The starting design is a 91-residue minibinder that lies against a DUF1330 domain-containing protein from Thermodesulfobacteriota.

Target sequence: MSVYLLAEVEKIHDEKSYNEYIEKARPIVTRYGGKYIVTSDKLSPMSPSWTAQKVVLIEFENKQRMQECFQSAEYREIVHLRTGSIESKAVLIE

Starting binder: GKVFIFDLDDFDSKEEAAQYLYKVVEPYLDQVKKEKGGKAKLEPRFLLDLESGRLFVFLFDDDDDDDDVDIDTIADTVKDLINKAIEKLRQ

A model of the two together, with the target as the first chain:
């Protein structure tokens, strides 16, 4: 049963680091079977609680594959590029 | 949590269709919140991606220690309401 990681990017205060994160993260995510379903800043929210400027939605085959991806040494080497560059929320949807 | 994806690319006004679908679901979710005395934090998120014309519906339950909210049943109901509303729009 697929799981989804929803990342809501509320602010980007270091675009260079964030862009580097995106470029480096995509092949890692793909290697663990992650599929980028949405990567968009062209959004029309229908419900009033949305504050995000950009949304990233990634589908994994299951929770274990997602955990392997984000606990991997290669991901951990680059995660500082995300945590130091944006304000965001991430939610797992099972 | 649950995510549903609905393809609205065939509608002339995707935003109007998406807004209508939200308005169909909103009363049901309001009633669920009332049954929980306002403590259930069902955060419905309806998001239209303008590039793909797809409506993404996210249902979250922030109160994980409360067994009174059956997210699976709520999600099935929401999905059914949306599918029926889409069927109606296409008639």
């Amino acid at each position: 049963m697929s799981v989804y990681l929803l990342a809501e990017v509320e602010k980007i205060h270091d675009e260079k680091s964030y862009n580097e994160y995106i470029e480096k993260a995509r092949p890692i995510v793909t290697r663990y079977g992650g599929k980028y379903i949405v990567t968009s800043d062209k959004l029309s929210p229908m419900s009033p609680s949305w504050t995000a400027q950009k949304v990233v939605l990634i589908e994994f085959e299951n929770k274990q594959r997602m955990q392997e991806c984000f606990q991997s040494a290669e991901y951990r080497e680059i995660v500082h590029l995300r945590t130091g560059s944006i304000e965001s929320k991430a939610v797992l949807i099972e | 949590g649950k995510v549903f994806i609905f393809d609205l690319d065939d509608f002339d006004s995707k935003e109007e269709a998406a807004q209508y679908l939200y308005k169909v679901v909103e009363p049901y979710l309001d009633q669920v919140k009332k049954e929980k005395g306002g403590k259930a934090k069902l955060e419905p998120r309806f998001l239209l991606d303008l590039e793909s014309g797809r409506l993404f519906v996210f249902l979250f339950d922030d109160d994980d220690d409360d067994d009174d909210v059956d997210i699976d049943t709520i999600a099935d109901t929401v999905k059914d309401l949306i599918n029926k509303a889409i069927e109606k729009l296409r008639q």

The binder's strand 2 and the following loop pair, backbone to backbone, with target residues Lys42 to Met46. Its helix 1 covers target Met46, while phenylalanines on strand 3 rest on the target's hydrophobic sheet. All structures and binding effects here are model predictions, and experiments might show otherwise. Each candidate is made from the template, the best design so far.

## Candidate 1

Problem: What do Leu47Ile and Asp49Ile do in the binder's strand 2?

Solution: The pair is computed to be unfavorable. In the template, Leu47 touches target Leu43, Pro45, Trp50 and Val55, and Asp49 hydrogen-bonds to target Ser40. An isoleucine side chain cannot make that bond, but the candidate has no reliable placement, so the cause is uncertain.

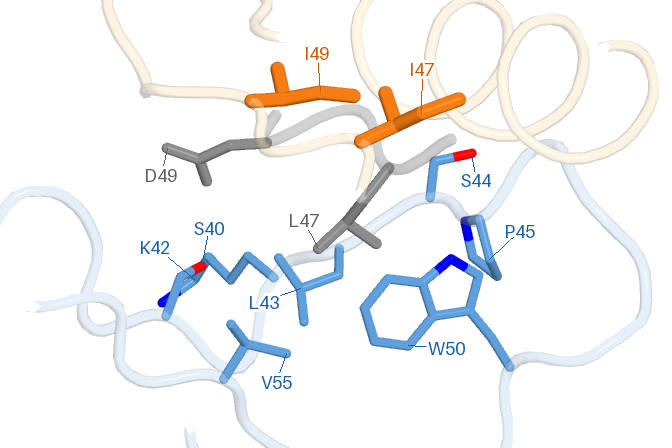
Leu47Ile and Asp49Ile overlaid on the template's pose near target Ser40, Leu43 and Trp50, with old side chains gray, new ones orange and target residues blue. Each close-up shows one of several predicted models, with close polar atoms joined by dashes; the discussion ignores those that don't recur across predictions.

## Candidate 2

Problem: How does the binder fare with Gly1Glu at its N-terminus and Gln19Ile in helix 1?

Solution: These changes are computed to be unfavorable. The template's Gly1 grazes target Ile93 and Glu94, and its Gln19 leans on target Met46. The new binding arrangement is too uncertain to blame either change.

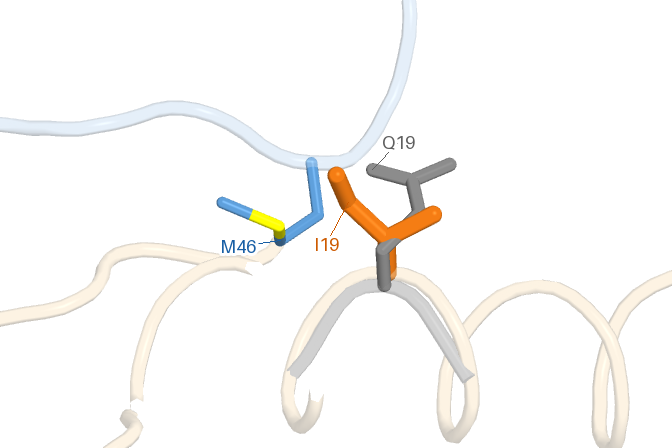
Gln19Ile overlaid on the template's pose beside target Met46.

## Candidate 3

Problem: What follows from Pro44Val and Arg45Gln in strand 2?

Solution: The computed effect is about neutral, so the template stays. Binder Gln45 trades a salt bridge with target Glu8 for a hydrogen bond and still touches target Trp50. Binder Val44 loses a backbone hydrogen bond to target Ser47. A charge at binder position 45 seems dispensable in this combination.

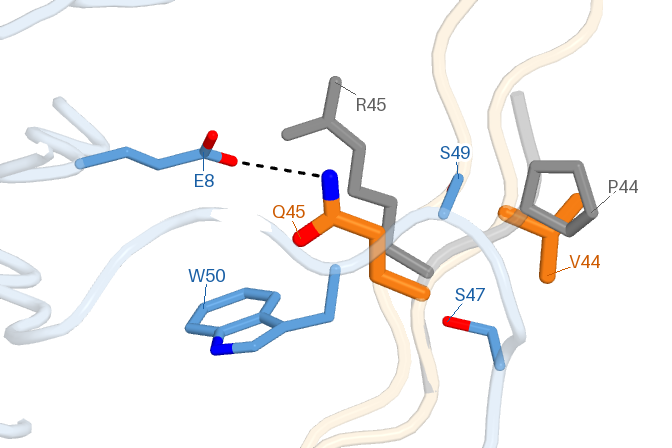
Pro44Val and Arg45Gln with target Glu8, Ser47, Ser49 and Trp50.

## Candidate 4

Problem: What happens with Phe46Arg in strand 2 and Phe58Arg in strand 3?

Solution: Together they are computed to be unfavorable. The template's Phe46 meets target Met46, and its Phe58 sits among target Leu6, Trp50, Leu57 and Ile93. No dependable pose emerges, plausibly because burying charges against these nonpolar groups is costly.

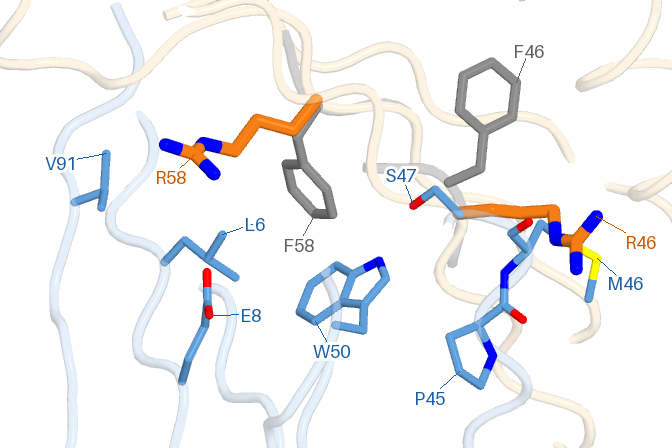
Phe46Arg and Phe58Arg overlaid on the template's pose near target Leu6, Met46 and Trp50.

## Candidate 5

Problem: How does Gln19Tyr in helix 1 compare?

Solution: It is computed to make little difference and is not kept. Both side chains lie against target Met46, and the ring finds no additional partner.

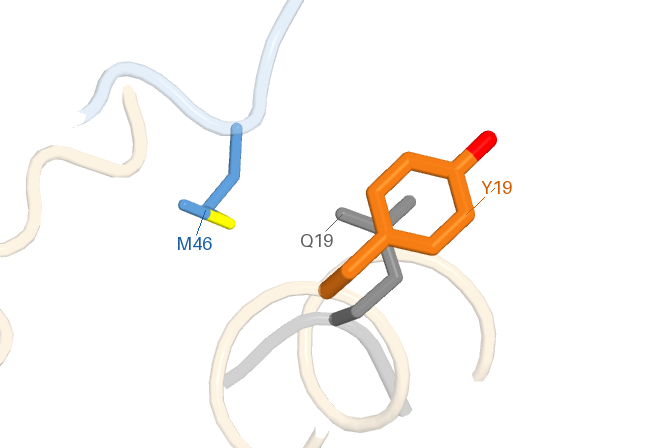
Gln19Tyr beside target Met46.

## Candidate 6

Problem: What do Arg45Lys and Phe46Ile do in strand 2?

Solution: The pair is computed to be favorable and enters the template. Binder Lys45 keeps the salt bridge to target Glu8 and the contact with Trp50, despite nearing the target's positive Lys89. Binder Ile46 still meets target Met46 and adds backbone hydrogen bonds to target Ser47 and Trp50. Longer strand pairing may outweigh the contacts lost at binder positions 44 and 47, though neither change can be credited alone.

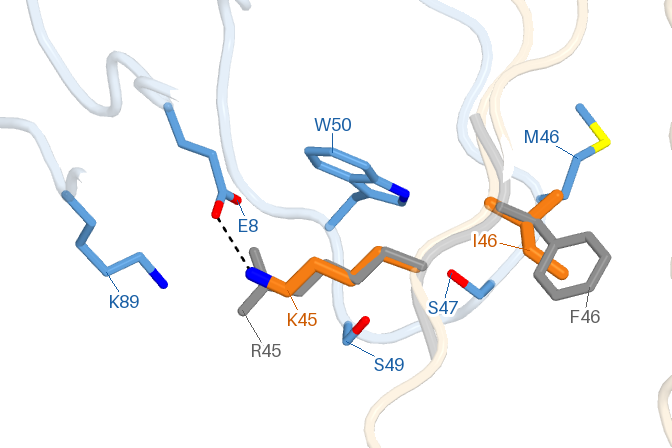
Arg45Lys and Phe46Ile with target Glu8, Met46, Ser47, Trp50 and Lys89.

## Candidate 7

Problem: What is the effect of Leu48Ile, farther along strand 2?

Solution: This change is computed to be unfavorable. Either residue touches target Ser44 and pairs with its backbone. Packing against that serine shifts from binder Leu50 to binder Glu15, which does not clearly explain the result.

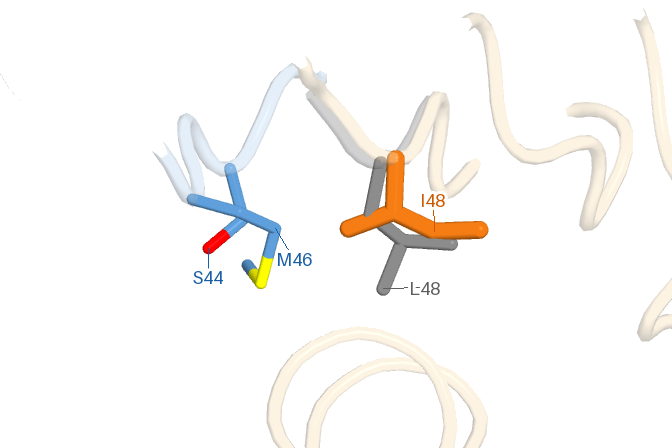
Leu48Ile with target Ser44 and Met46.

## Candidate 8

Problem: What if Leu48Ile comes with the neighboring Leu47Val?

Solution: The combination is computed to be strongly favorable, and both changes carry forward. The template's Leu47 reaches only target Trp50, whereas Val47 also meets target Leu43 and Pro45. Binder Ile48 stays paired with target Ser44. Since Leu48Ile alone is unfavorable, valine appears decisive, perhaps because its compact side chain lets the strands settle together.

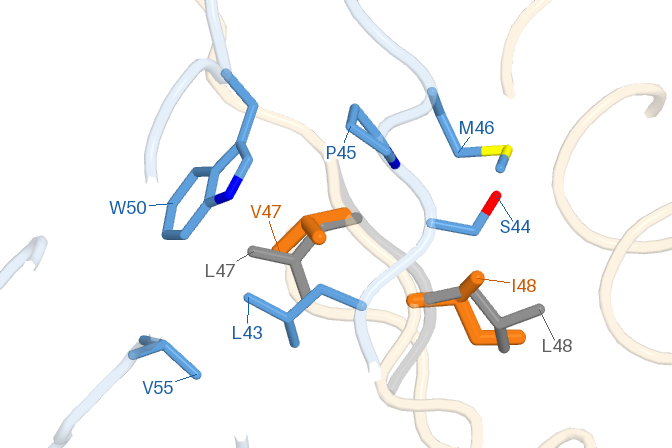
Leu47Val and Leu48Ile with target Leu43, Ser44, Pro45 and Trp50.

## Candidate 9

Problem: How does strand 2 respond to Asp49Glu?

Solution: The longer acid is computed to be unfavorable. It keeps the hydrogen bond to target Ser40 but exchanges target Val38 for Leu43. Binder Glu15 and Ala18 lose target Ser44 and Met46 respectively, suggesting that helix 1 sits less well.

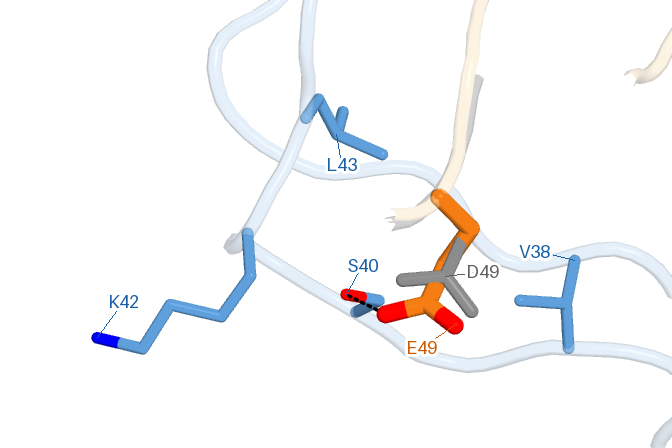
Asp49Glu with target Val38, Ser40, Lys42 and Leu43.

## Candidate 10

Problem: What comes of Val47His and Ile48Tyr in strand 2?

Solution: They are computed to be strongly unfavorable. The template's Val47 nestles among target Leu43, Pro45 and Trp50, and its Ile48 pairs with target Ser44. Larger rings may crowd this seam, although there is no trustworthy pose to check.

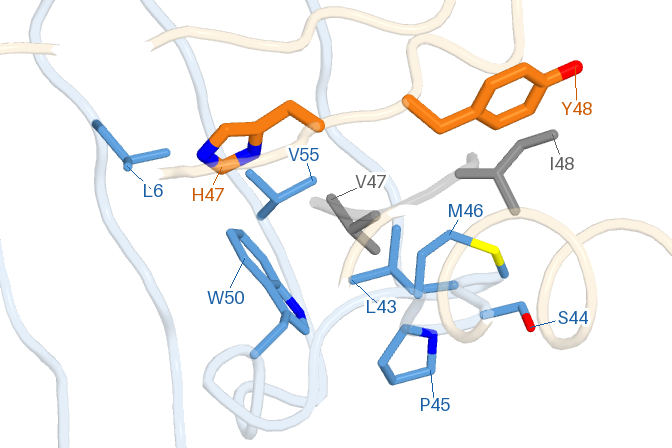
Val47His and Ile48Tyr overlaid on the template's pose near target Leu43, Ser44, Pro45 and Trp50.

## Candidate 11

Problem: What does Phe60Leu do in strand 3?

Solution: Leucine is computed to be unfavorable. Phenylalanine spans target Leu6, Val91 and Ile93, while leucine reaches only Ile93, probably leaving the hydrophobic patch less covered. The helix 1 contacts lost in candidate 9 disappear here too.

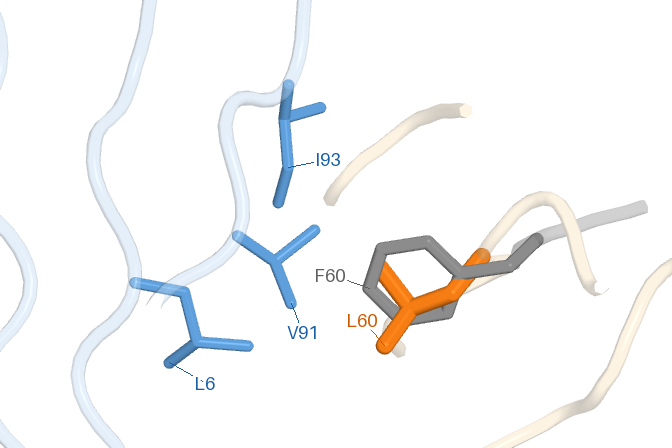
Phe60Leu with target Leu6, Val91 and Ile93.

## Candidate 12

Problem: How do Tyr22Ile in helix 1 and Leu50Trp in the loop after strand 2 fare?

Solution: The result is computed to be unfavorable. The binder's new tryptophan adds contact with target Leu43 and a hydrogen bond to target Ser44. However, binder Ile22 gives up tyrosine's hold on target Met46 and Ser47, and binder Glu15 and Ala18 again disengage. The helix's losses may exceed the loop's gains.

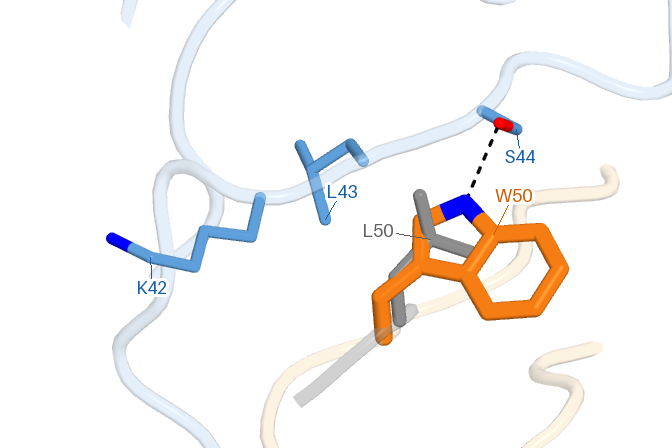
Leu50Trp with target Lys42, Leu43 and Ser44.

## Candidate 13

Problem: What follows from Pro44Ala in strand 2?

Solution: Alanine is computed to be favorable and joins the template. The backbone hydrogen bond to target Ser49 persists, and binder Lys45 now touches that serine. Unfavorable candidates gain this contact too, so the contacts leave the benefit largely unexplained.

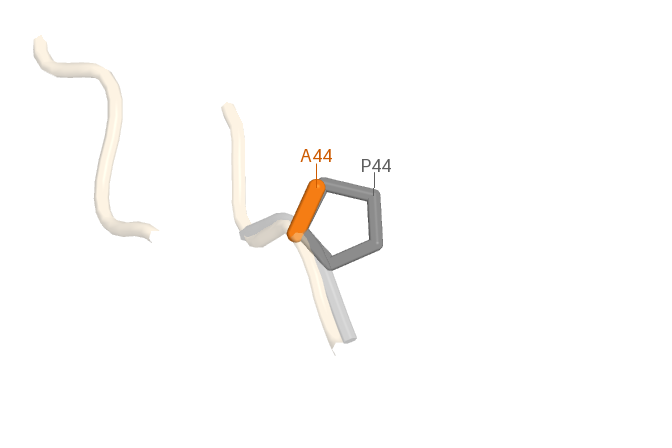
Pro44Ala, with no target residue near enough to draw.

## Candidate 14

Problem: What happens with Val3Glu in strand 1 and Val47Phe in strand 2?

Solution: This pair is computed to be strongly unfavorable. Binder Glu3 keeps target Tyr4 but loses Ile93. Binder Phe47 meets target Trp50 and Val55 but leaves Leu43 and Pro45, and binder Phe58 parts from target Trp50. Both charge beside a nonpolar patch and bulk at the seam could contribute.

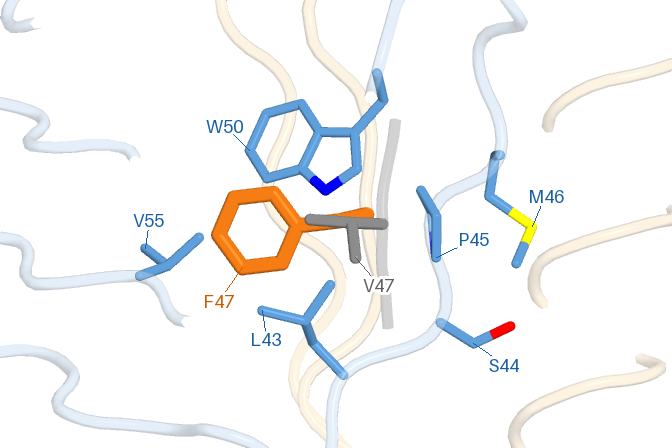
Val47Phe with target Leu43, Pro45, Trp50 and Val55.

## Candidate 15

Problem: How does strand 3 respond to Leu59Phe and Phe60Arg?

Solution: The effect is computed to be strongly unfavorable. The template's Leu59 has no lasting target contact, while its Phe60 covers target Val91 and Ile93. The candidate cannot be placed with confidence. Arginine probably suits that oily patch poorly, and Phe59 might disturb the binder's own fold.

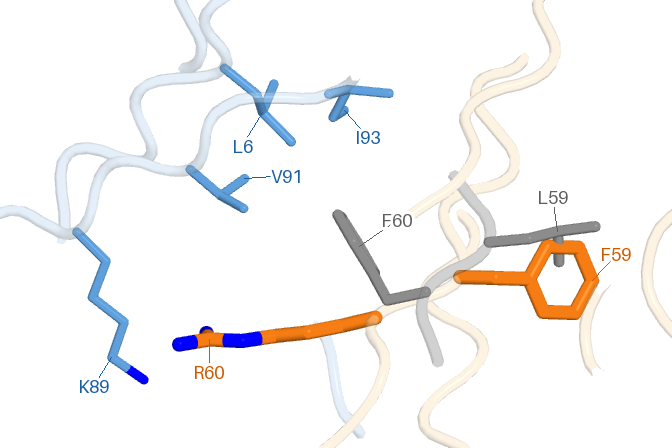
Leu59Phe and Phe60Arg with target Leu6, Lys89, Val91 and Ile93.

## Candidate 16

Problem: What do Ile48Tyr in strand 2 and Phe58Ala in strand 3 do?

Solution: Together they are computed to be strongly unfavorable. Binder Tyr48 preserves the pairing with target Ser44. Binder Ala58 only brushes target Ile93, abandoning the ring's contacts with target Leu6, Trp50 and Leu57. The vacated space is the likelier cause, though tyrosine is never tested alone.

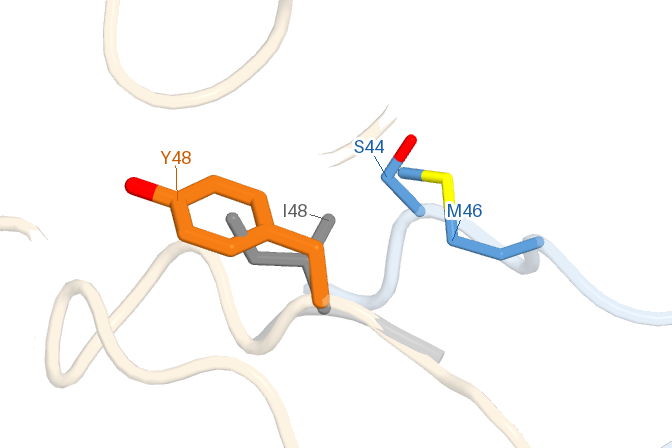
Ile48Tyr with target Ser44 and Met46.

## What the predictions favor

The best design is candidate 13, which carries Pro44Ala, Arg45Lys, Phe46Ile, Leu47Val and Leu48Ile and is computed to be far more favorable than the start.

Final binder: GKVFIFDLDDFDSKEEAAQYLYKVVEPYLDQVKKEKGGKAKLEAKIVIDLESGRLFVFLFDDDDDDDDVDIDTIADTVKDLINKAIEKLRQ

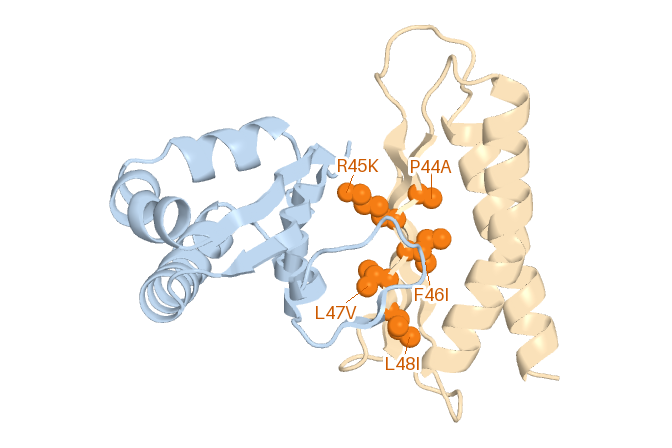
The final complex, with the target pale blue, the binder pale orange and side chains that differ from the start as orange spheres.

The predictions favor a binder strand paired along target Lys42 to Ser47. In the binder, that means alanine at 44, a polar partner for target Glu8 at 45, and branched hydrophobic residues at 46 to 48. Compact Val47 has the clearest support, while Lys45 and Ile46 are favored as a pair, and Ile48 only alongside Val47. At binder position 49, facing target Ser40, aspartate is preferred to glutamate.

They also favor keeping binder Val3, Phe58 and Phe60 on the target's hydrophobic sheet, and binder Glu15, Ala18 and Tyr22 over target Ser44 and Met46. The changes to avoid, judging partly from paired substitutions, are charges on that sheet, rings at binder position 47, smaller side chains at 58 or 60, and those that loosen helix 1 from the target.